# Designing a minibinder for a Flavobacterium response regulator receiver domain-containing protein

Target sequence: MVFYADDDGDDLEVFTDIVSGLGRKVMTFSYGDALISQLKNPPPAAGIIFLDINMPLRSGFDILEEIRAAEHWRDLPVVMLSTSDNPDNVKKCMMLGANFYICKSPNFKKLSQSISRALTINWEVFQPSEKEFFCT

Starting binder: MSPERKARVERILREYLEAVRRGDRGIDPRDLFDILDDEEKDYLYELATEKYRGDSNSRVRRFIRRFFKLYRAWWRSQ

Computed backbone of the complex, before any changes:
């Protein structure tokens, strides 16, 4: 199951349509702690997690840190999906242990391609350089 | 797309949105969707995402959101 947390309802709809159009099942969450609650109470279990950074209550950074601190979840693939291309945010996500960073494109096909790439990477062997970590 | 085609799509969208801002009745995003070819659909989606998704006018936001749903449904059917 693909999980995605973002407080923007339009972004949740777009992501759902893309992931469903790629033939994958998706569950969306309007804030980070809802995603954490679902992780604690499967089924469904997460196979991959997408996180927006700027969410109310706890940021995507905070949620990423919690996932990485928990023994059961620390190896789950986590992809950051954010409008920000700020190098400090990208670097912080990499240091906190995110697997991949996608900057949201206003171009639908580019956004779809970036998400599709994240869904097809073999995370057990993917060890990106800084250049490979950031998907534009 | 050529700059001329981009300018045409921009003009068409602006004309639709001006009618939407005025409150004209019968302004249907399906009509806009149907007059665009595939490349023009892609460009309008990108343009609207950049410029009109966050528009201050609620009628504009609703029209754009409806267009986006048409686009994504079309994309899935390809």
């Amino acid at each position: 199951m693909v999980f995605y947390a973002d407080d923007d309802g339009d972004d949740l709809e777009v992501f759902t349509d893309i992931v469903s159009g790629l033939g994958r099942k998706v569950m969306t969450f309007s804030y980070g702690d809802a995603l954490i609650s679902q992780l604690k109470n499967p089924p469904p279990a997460a196979g991959i997690i997408f996180l927006d950074i700027n969410m109310p209550l706890r940021s995507g950074f905070d949620i990423l840190e919690e996932i990485r601190a928990a023994e059961h979840w620390r190896d789950l693939p986590v992809v950051m999906l954010s409008t920000s291309d700020n190098p400090d945010n990208v670097k912080k996500c990499m240091m906190l242990g995110a697997n991949f960073y996608i900057c949201k494109s206003p171009n639908f096909k580019k956004l779809s391609q970036s998400i599709s790439r994240a869904l097809t990477i073999n995370w057990e062997v993917f060890q990106p350089s800084e250049k490979e970590f950031f998907c534009t | 797309m050529s700059p001329e085609r981009k300018a045409r799509v921009e003009r068409i969208l602006r004309e639709y949105l001006e009618a939407v801002r005025r409150g004209d009745r019968g302004i249907d995003p399906r009509d806009l969707f149907d007059i665009l070819d595939d490349e023009e659909k892609d460009y309008l989606y990108e343009l609207a995402t950049e410029k009109y998704r966050g528009d201050s006018n609620s009628r504009v936001r609703r029209f754009i959101r409806r267009f986006f749903k048409l686009y994504r449904a079309w994309w899935r059917s390809q």

All structures and binding effects here are computed estimates that only experiments could confirm.

## Trial 1: E46S+R65Y+W75N

**Problem.** Does E46S+R65Y+W75N qualify as a predicted improvement on the reference, the best design so far?

**Solution.** It doesn't; predicted binding falls sharply. In the reference, binder Glu46 on helix 3 touches target Pro106 and hydrogen-bonds to Asn107. On binder helix 4, Arg65 pairs with target Asp10, while Trp75 rests against target Ile18, Phe108 and Ser112. The edits remove two charges and a large ring together, and no reliable complex emerges.

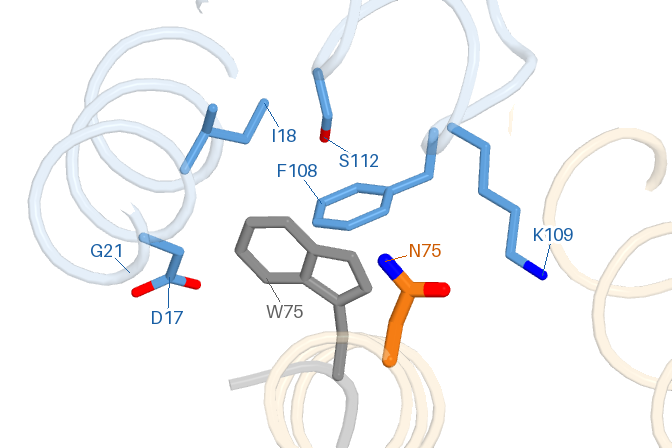
W75N near target Ile18, Phe108 and Ser112, with the old side chain gray, the new one orange and target residues blue. Here and below, any dashes link polar atoms that lie close in one sampled model; the text follows the consensus of the predictions, so the two can differ.

## Trial 2: E50L+Y52R+K69R

**Problem.** Can E50L+Y52R+K69R be ordered without fear of losing predicted binding?

**Solution.** Yes, binding is expected to improve, and this becomes the reference. Binder Tyr52 on helix 3 had no stable contact, but Arg52 forms salt bridges with target Asp8, Asp10 and Asp11. On helix 4, Arg69 turns lysine's glancing contact with target Glu13 into a salt bridge. Leu50 keeps glutamate's contact with target Pro106, offering it a nonpolar partner.

Elsewhere, binder Arg53 trades target Asp8 for Thr83 and the Lys104 backbone, and binder Arg61 picks up Asp8. The binder's Asp42 salt bridge to target Lys109 and Glu46 hydrogen bond to target Asn107 lapse. Better charge matching plausibly drives the gain, though the edits share the credit.

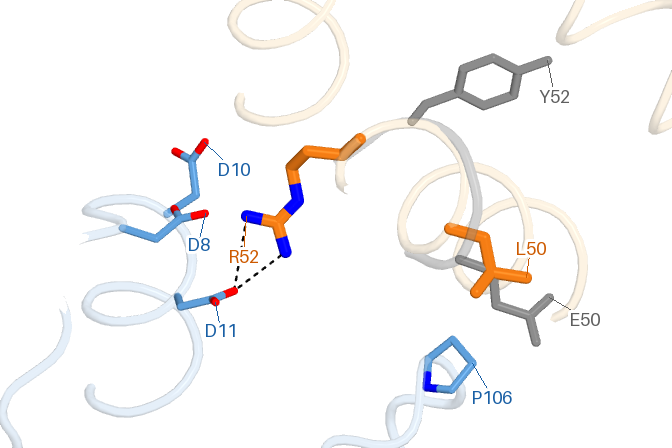
Y52R and E50L with target Asp8, Asp10, Asp11 and Pro106, the old binder laid onto the new pose.

## Trial 3: T49Q

**Problem.** Would T49Q tighten or loosen the modelled grip?

**Solution.** Neither, likely, so the reference keeps Thr49. Both threonine and the longer glutamine lie against target Pro106 from helix 3, and the amide finds no new partner.

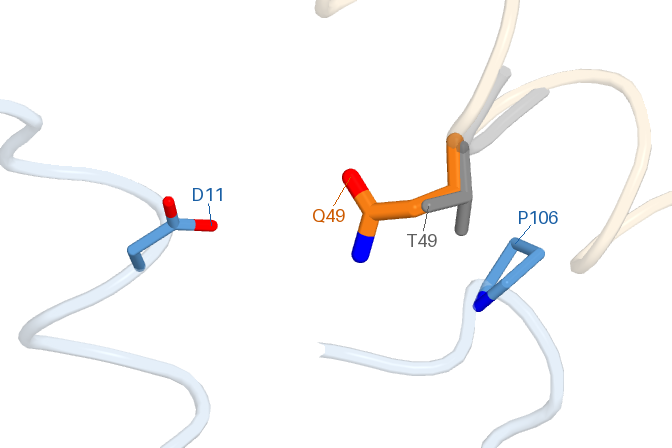
T49Q with target Asp11 and Pro106.

## Trial 4: E46Q+L50I+R65K

**Problem.** How does E46Q+L50I+R65K affect the bound state?

**Solution.** It is predicted to be greatly destabilised, and the reference stays. Binder Gln46 keeps target Pro106 but loses Asn107. Ile50 still touches Pro106, and Lys65 still pairs with target Asp10. The unedited binder Arg61, however, loses its salt bridges to target Asp8 and Asp10. Conservative edits can apparently add up to a large disturbance.

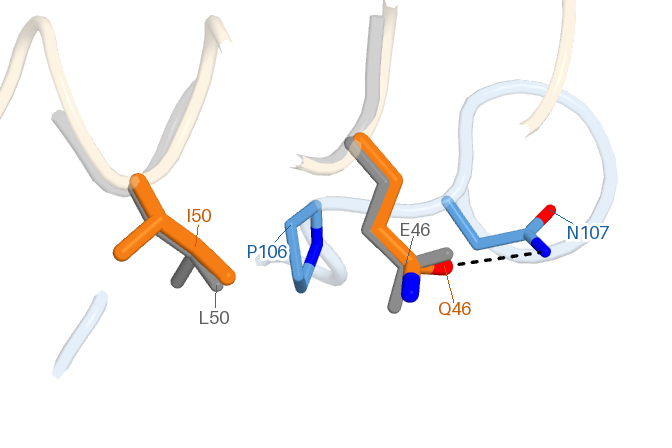
E46Q and L50I with target Pro106 and Asn107.

## Trial 5: R53G+R61N+R72H

**Problem.** After R53G+R61N+R72H, how well is the binder expected to bind?

**Solution.** Probably far less well, so the edits are dropped. In the reference, binder Arg53 meets target Thr83 and Lys104, and Arg61 pairs with target Asp8 and Asp10. Arg72, on helix 4, bridges target Glu13 and Asp17 while lying against Val14 and Phe108. Shorter, largely neutral replacements probably cannot supply that reach and charge, and the model finds no convincing pose.

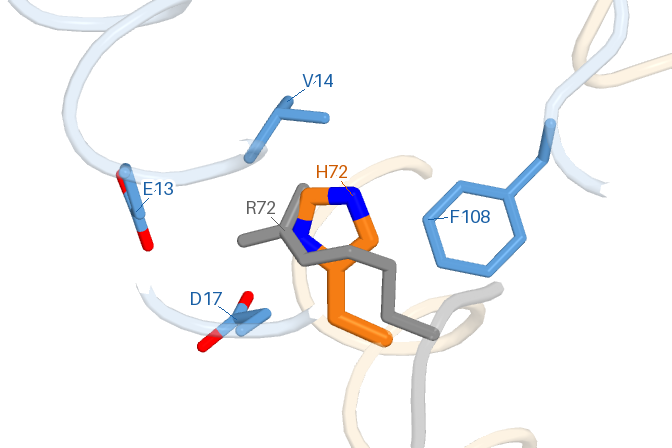
R72H with target Glu13, Val14, Asp17 and Phe108.

## Trial 6: R53E+Y71W

**Problem.** Is predicted binding gained or reduced with R53E+Y71W?

**Solution.** Heavily reduced; the reference stands. Binder Arg53 hydrogen-bonds to the backbone of target Lys104, and a glutamate side chain cannot take over as donor. On helix 4, the bulkier tryptophan may not fit where Tyr71 meets target Phe108. With the variant's placement uncertain, either edit could be responsible.

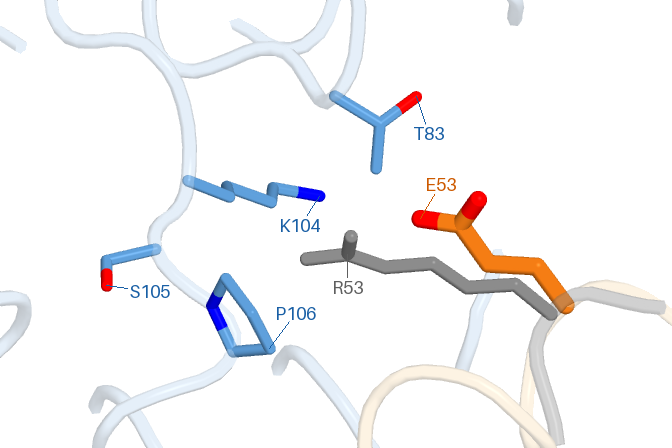
R53E with target Thr83, Lys104 and Pro106, the variant laid onto the reference pose.

## Trial 7: R61S+W75Y+R76P

**Problem.** Only variants predicted to bind better fit the budget. Does R61S+W75Y+R76P qualify?

**Solution.** It doesn't; computed binding drops steeply, leaving no dependable pose. The edits remove the charges that pair binder Arg61 with target Asp8 and Asp10, and binder Arg76 with target Asp17. Tyrosine shrinks the ring that Trp75 sets against target Phe108 and Lys109, and proline may also distort helix 4.

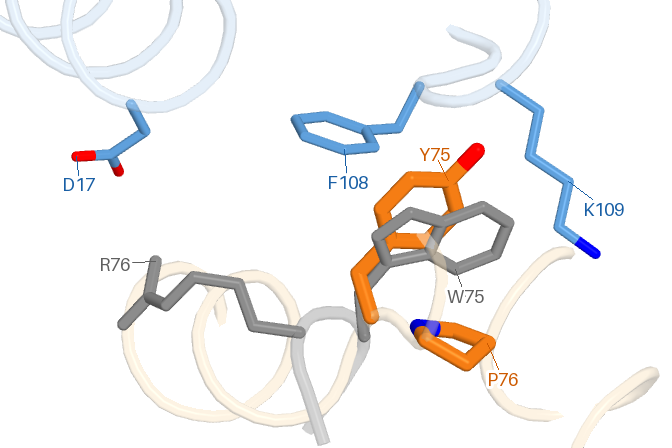
W75Y and R76P with target Asp17, Phe108 and Lys109.

## Trial 8: K51A+W75H

**Problem.** Can K51A+W75H be ordered without sacrificing predicted binding?

**Solution.** Yes, it should hold about steady, though without a gain the reference stays. Binder position 51, on helix 3, has no lasting target contact as lysine or alanine. His75 gives up target Lys109 but retains Phe108, suggesting that a smaller ring can serve here.

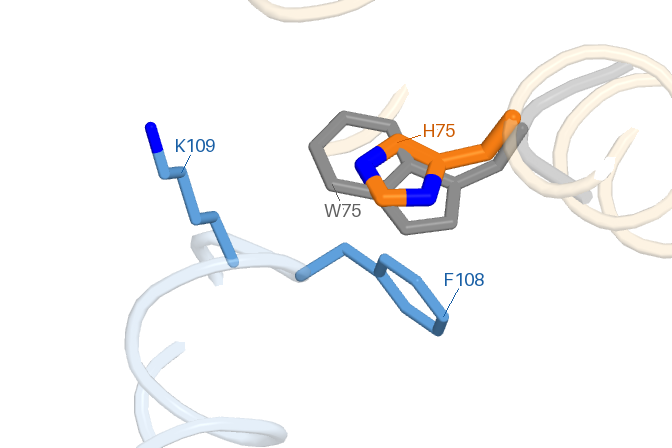
W75H with target Phe108 and Lys109.

## Trial 9: E46K

**Problem.** Would E46K tighten or loosen the predicted grip?

**Solution.** Loosen it greatly, so Glu46 stays. This binder residue lies against target Pro106 and Asn107, and lysine leaves no credible pose. Serine and glutamine also accompanied large losses, suggesting that this spot favors glutamate's negative charge, perhaps because the surrounding target segment carries Lys104 and Lys109.

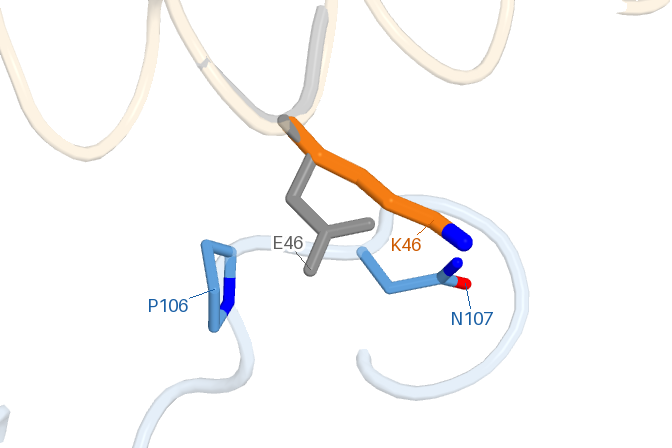
E46K with target Pro106 and Asn107, the variant laid onto the reference pose.

## Trial 10: R52E+R72H

**Problem.** What is the impact of R52E+R72H on the bound state?

**Solution.** It is severely destabilised in the prediction, and the reference is kept. Binder Glu52 would put a negative charge where arginine paired with target Asp8, Asp10 and Asp11. His72 is probably too short and too weakly charged to span target Glu13 and Asp17. No reliable arrangement remains to separate the two effects.

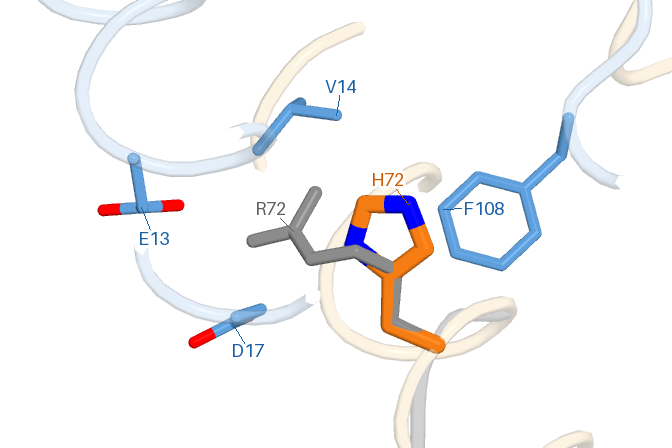
R72H with target Glu13, Val14, Asp17 and Phe108, the variant laid onto the reference pose.

## Trial 11: R69M

**Problem.** After R69M, how well does the binder bind in the model?

**Solution.** Much less well, so Arg69 stays. Methionine is long but uncharged: it loses the salt bridge to target Glu13 and settles on no other partner. Binder Arg61 also lets go of target Asp8. This single edit suggests that the charge at position 69 helps seat helix 4.

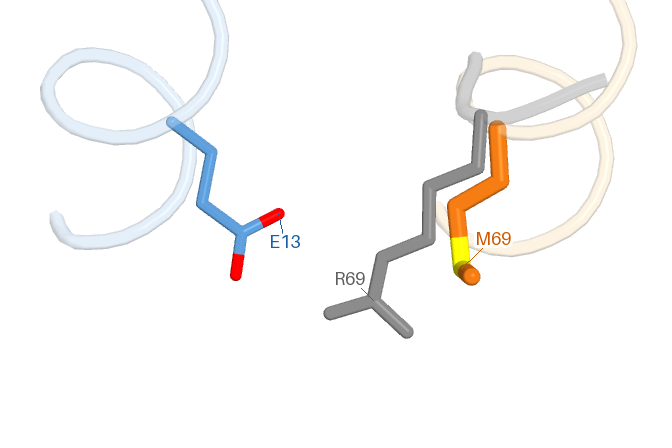
R69M with target Glu13.

## Trial 12: R52E

**Problem.** Is computed binding gained or reduced with R52E?

**Solution.** Sharply reduced, and the reference holds. This edit alone is enough to leave the binder without a trustworthy pose. Repulsion from target Asp8, Asp10 and Asp11 likely replaces arginine's attraction, so the loss in trial 10 need not depend on R72H.

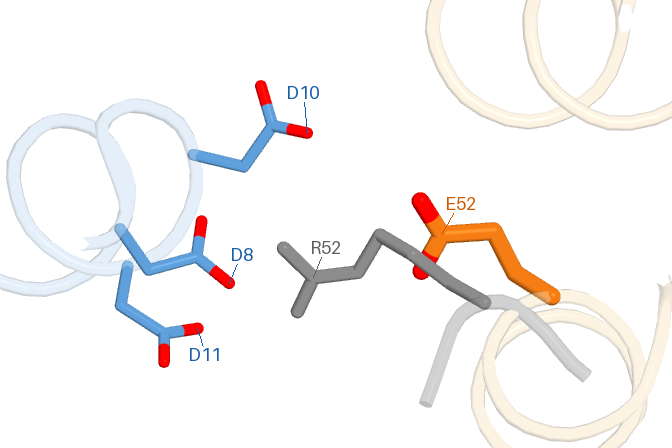
R52E with target Asp8, Asp10 and Asp11.

## Trial 13: Y45D+R72M

**Problem.** If a variant must improve predicted binding to be worth making, does Y45D+R72M qualify?

**Solution.** It doesn't; predicted binding plunges and the pose becomes uncertain. On binder helix 3, aspartate replaces the Tyr45 ring that lies against target Phe108. Met72 might preserve nonpolar contact with target Val14 and Phe108, but cannot form arginine's salt bridges to Glu13 and Asp17. Either mismatch could contribute.

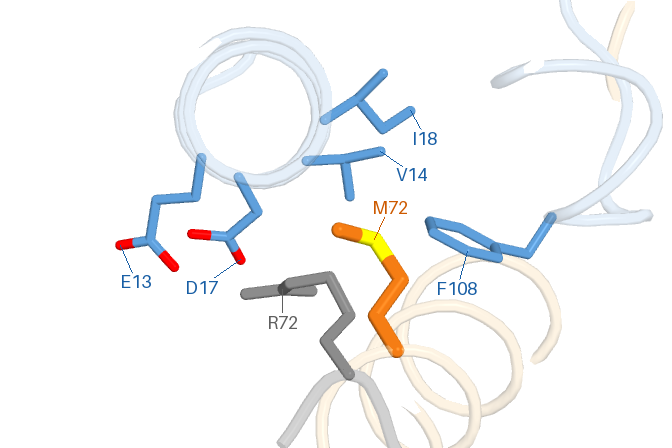
R72M with target Glu13, Val14, Asp17 and Phe108.

## Trial 14: Y45I+L50V+R52N

**Problem.** Is Y45I+L50V+R52N safe to order, as far as predicted binding goes?

**Solution.** No, a large drop is expected, and the reference remains. Binder Ile45 offers target Phe108 no aromatic ring, Val50 has less reach toward target Pro106, and Asn52 has no charge for the target's aspartate cluster. All three sit on helix 3, and together they leave the complex poorly defined.

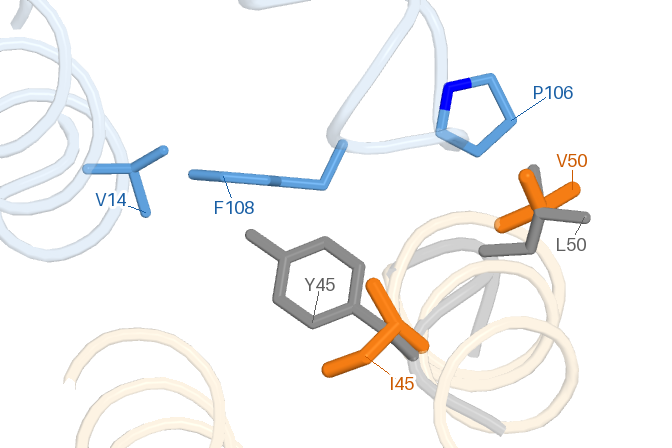
Y45I and L50V with target Val14, Pro106 and Phe108, the variant laid onto the reference pose.

## Trial 15: G54V

**Problem.** Would G54V tighten or loosen the computed grip?

**Solution.** Tighten it, making this the new reference. Neither glycine nor valine at this helix 3 position touches the target consistently, so contacts do not explain the gain. Replacing a flexible glycine may steady the binder backbone beside Arg52 and Arg53.

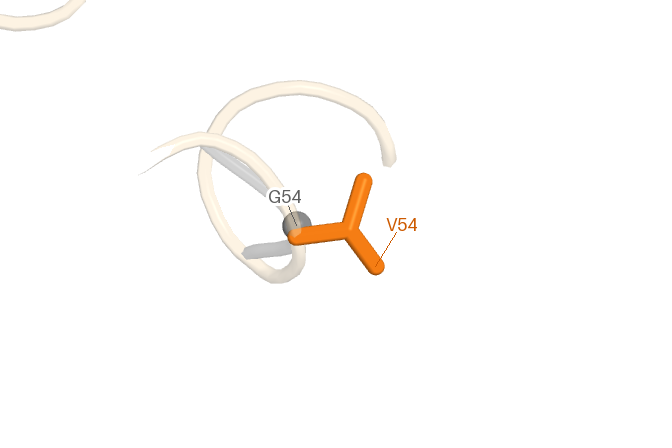
G54V, with no target residue close enough to be drawn.

## Trial 16: R52N+R72H+W75D

**Problem.** How does the bound state respond to R52N+R72H+W75D?

**Solution.** It is predicted to be much less stable, and the edits are set aside. The binder loses Arg52, which serves target Asp8, Asp10 and Asp11, and Arg72, which serves target Glu13 and Asp17. Asp75 also puts a small charged group where a ring met target Phe108 and Lys109. No clear pose survives the combination.

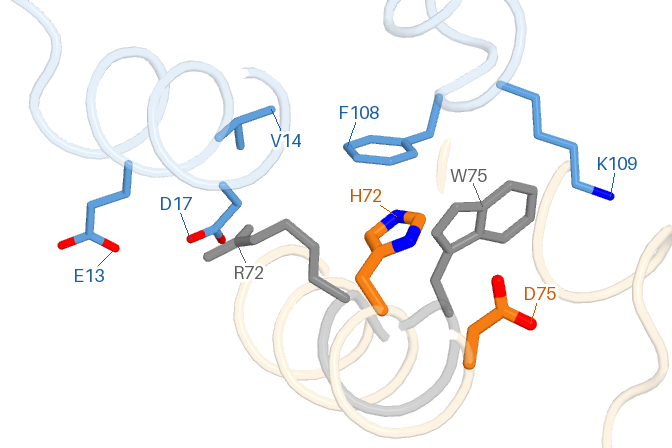
R72H and W75D with target Glu13, Val14, Asp17, Phe108 and Lys109.

## Trial 17: K51A+F68M

**Problem.** After K51A+F68M, how well is the binder predicted to bind?

**Solution.** Probably better than before, and both edits enter the reference. Binder position 51 again makes no regular target contact. On helix 4, flexible Met68 just brushes target Val14, whereas Phe68 had no steady partner. So light a contact hardly explains the gain, and neither edit is tested alone.

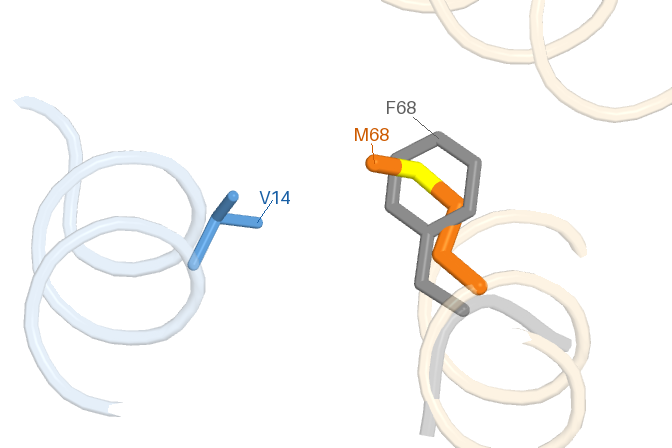
F68M with target Val14.

## The resulting design

The best design carries E50L+K51A+Y52R+G54V+F68M+K69R. It is predicted to bind far better than the start, with a confidently modelled interface.

Final binder: MSPERKARVERILREYLEAVRRGDRGIDPRDLFDILDDEEKDYLYELATLARRVDSNSRVRRFIRRFMRLYRAWWRSQ

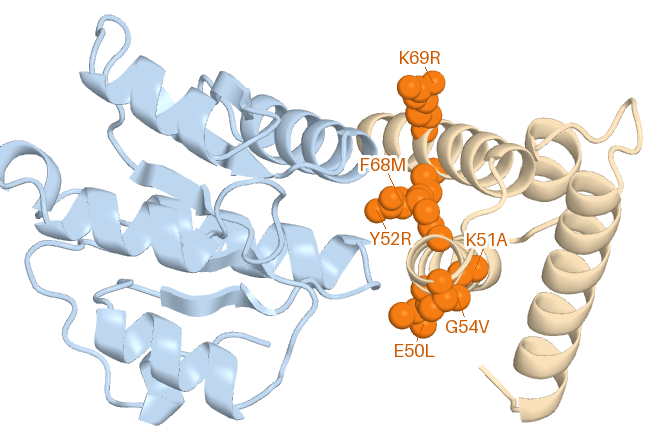
The whole final complex, with the target pale blue, the binder pale orange and side chains that differ from the start as orange spheres.

## What this target wants

The predictions favor arginines facing the target's acidic surface: binder Arg52 at Asp8, Asp10 and Asp11, Arg65 at Asp10, Arg69 at Glu13, Arg72 at Glu13 and Asp17, and Arg76 at Asp17. Single edits support positions 52 and 69 most directly. Binder Arg53 adds a hydrogen bond to the target's Lys104 backbone.

Around target Phe108, they favor rings at binder positions 45, 71 and 75, where histidine appears able to replace Trp75. Target Pro106 is covered by binder Leu50 and Thr49, with glutamine tolerated at 49. Nearby, acidic side chains fit: binder Glu46 hydrogen-bonds to target Asn107, and Asp42 pairs with target Lys109. Valine is favored over glycine at binder position 54, despite lacking a steady contact.

The predictions argue against reversing the charge at binder position 46 or 52, or removing it at 69. Replacing Arg72 or putting small polar residues in place of the rings also looks risky, although that evidence comes only from combined edits.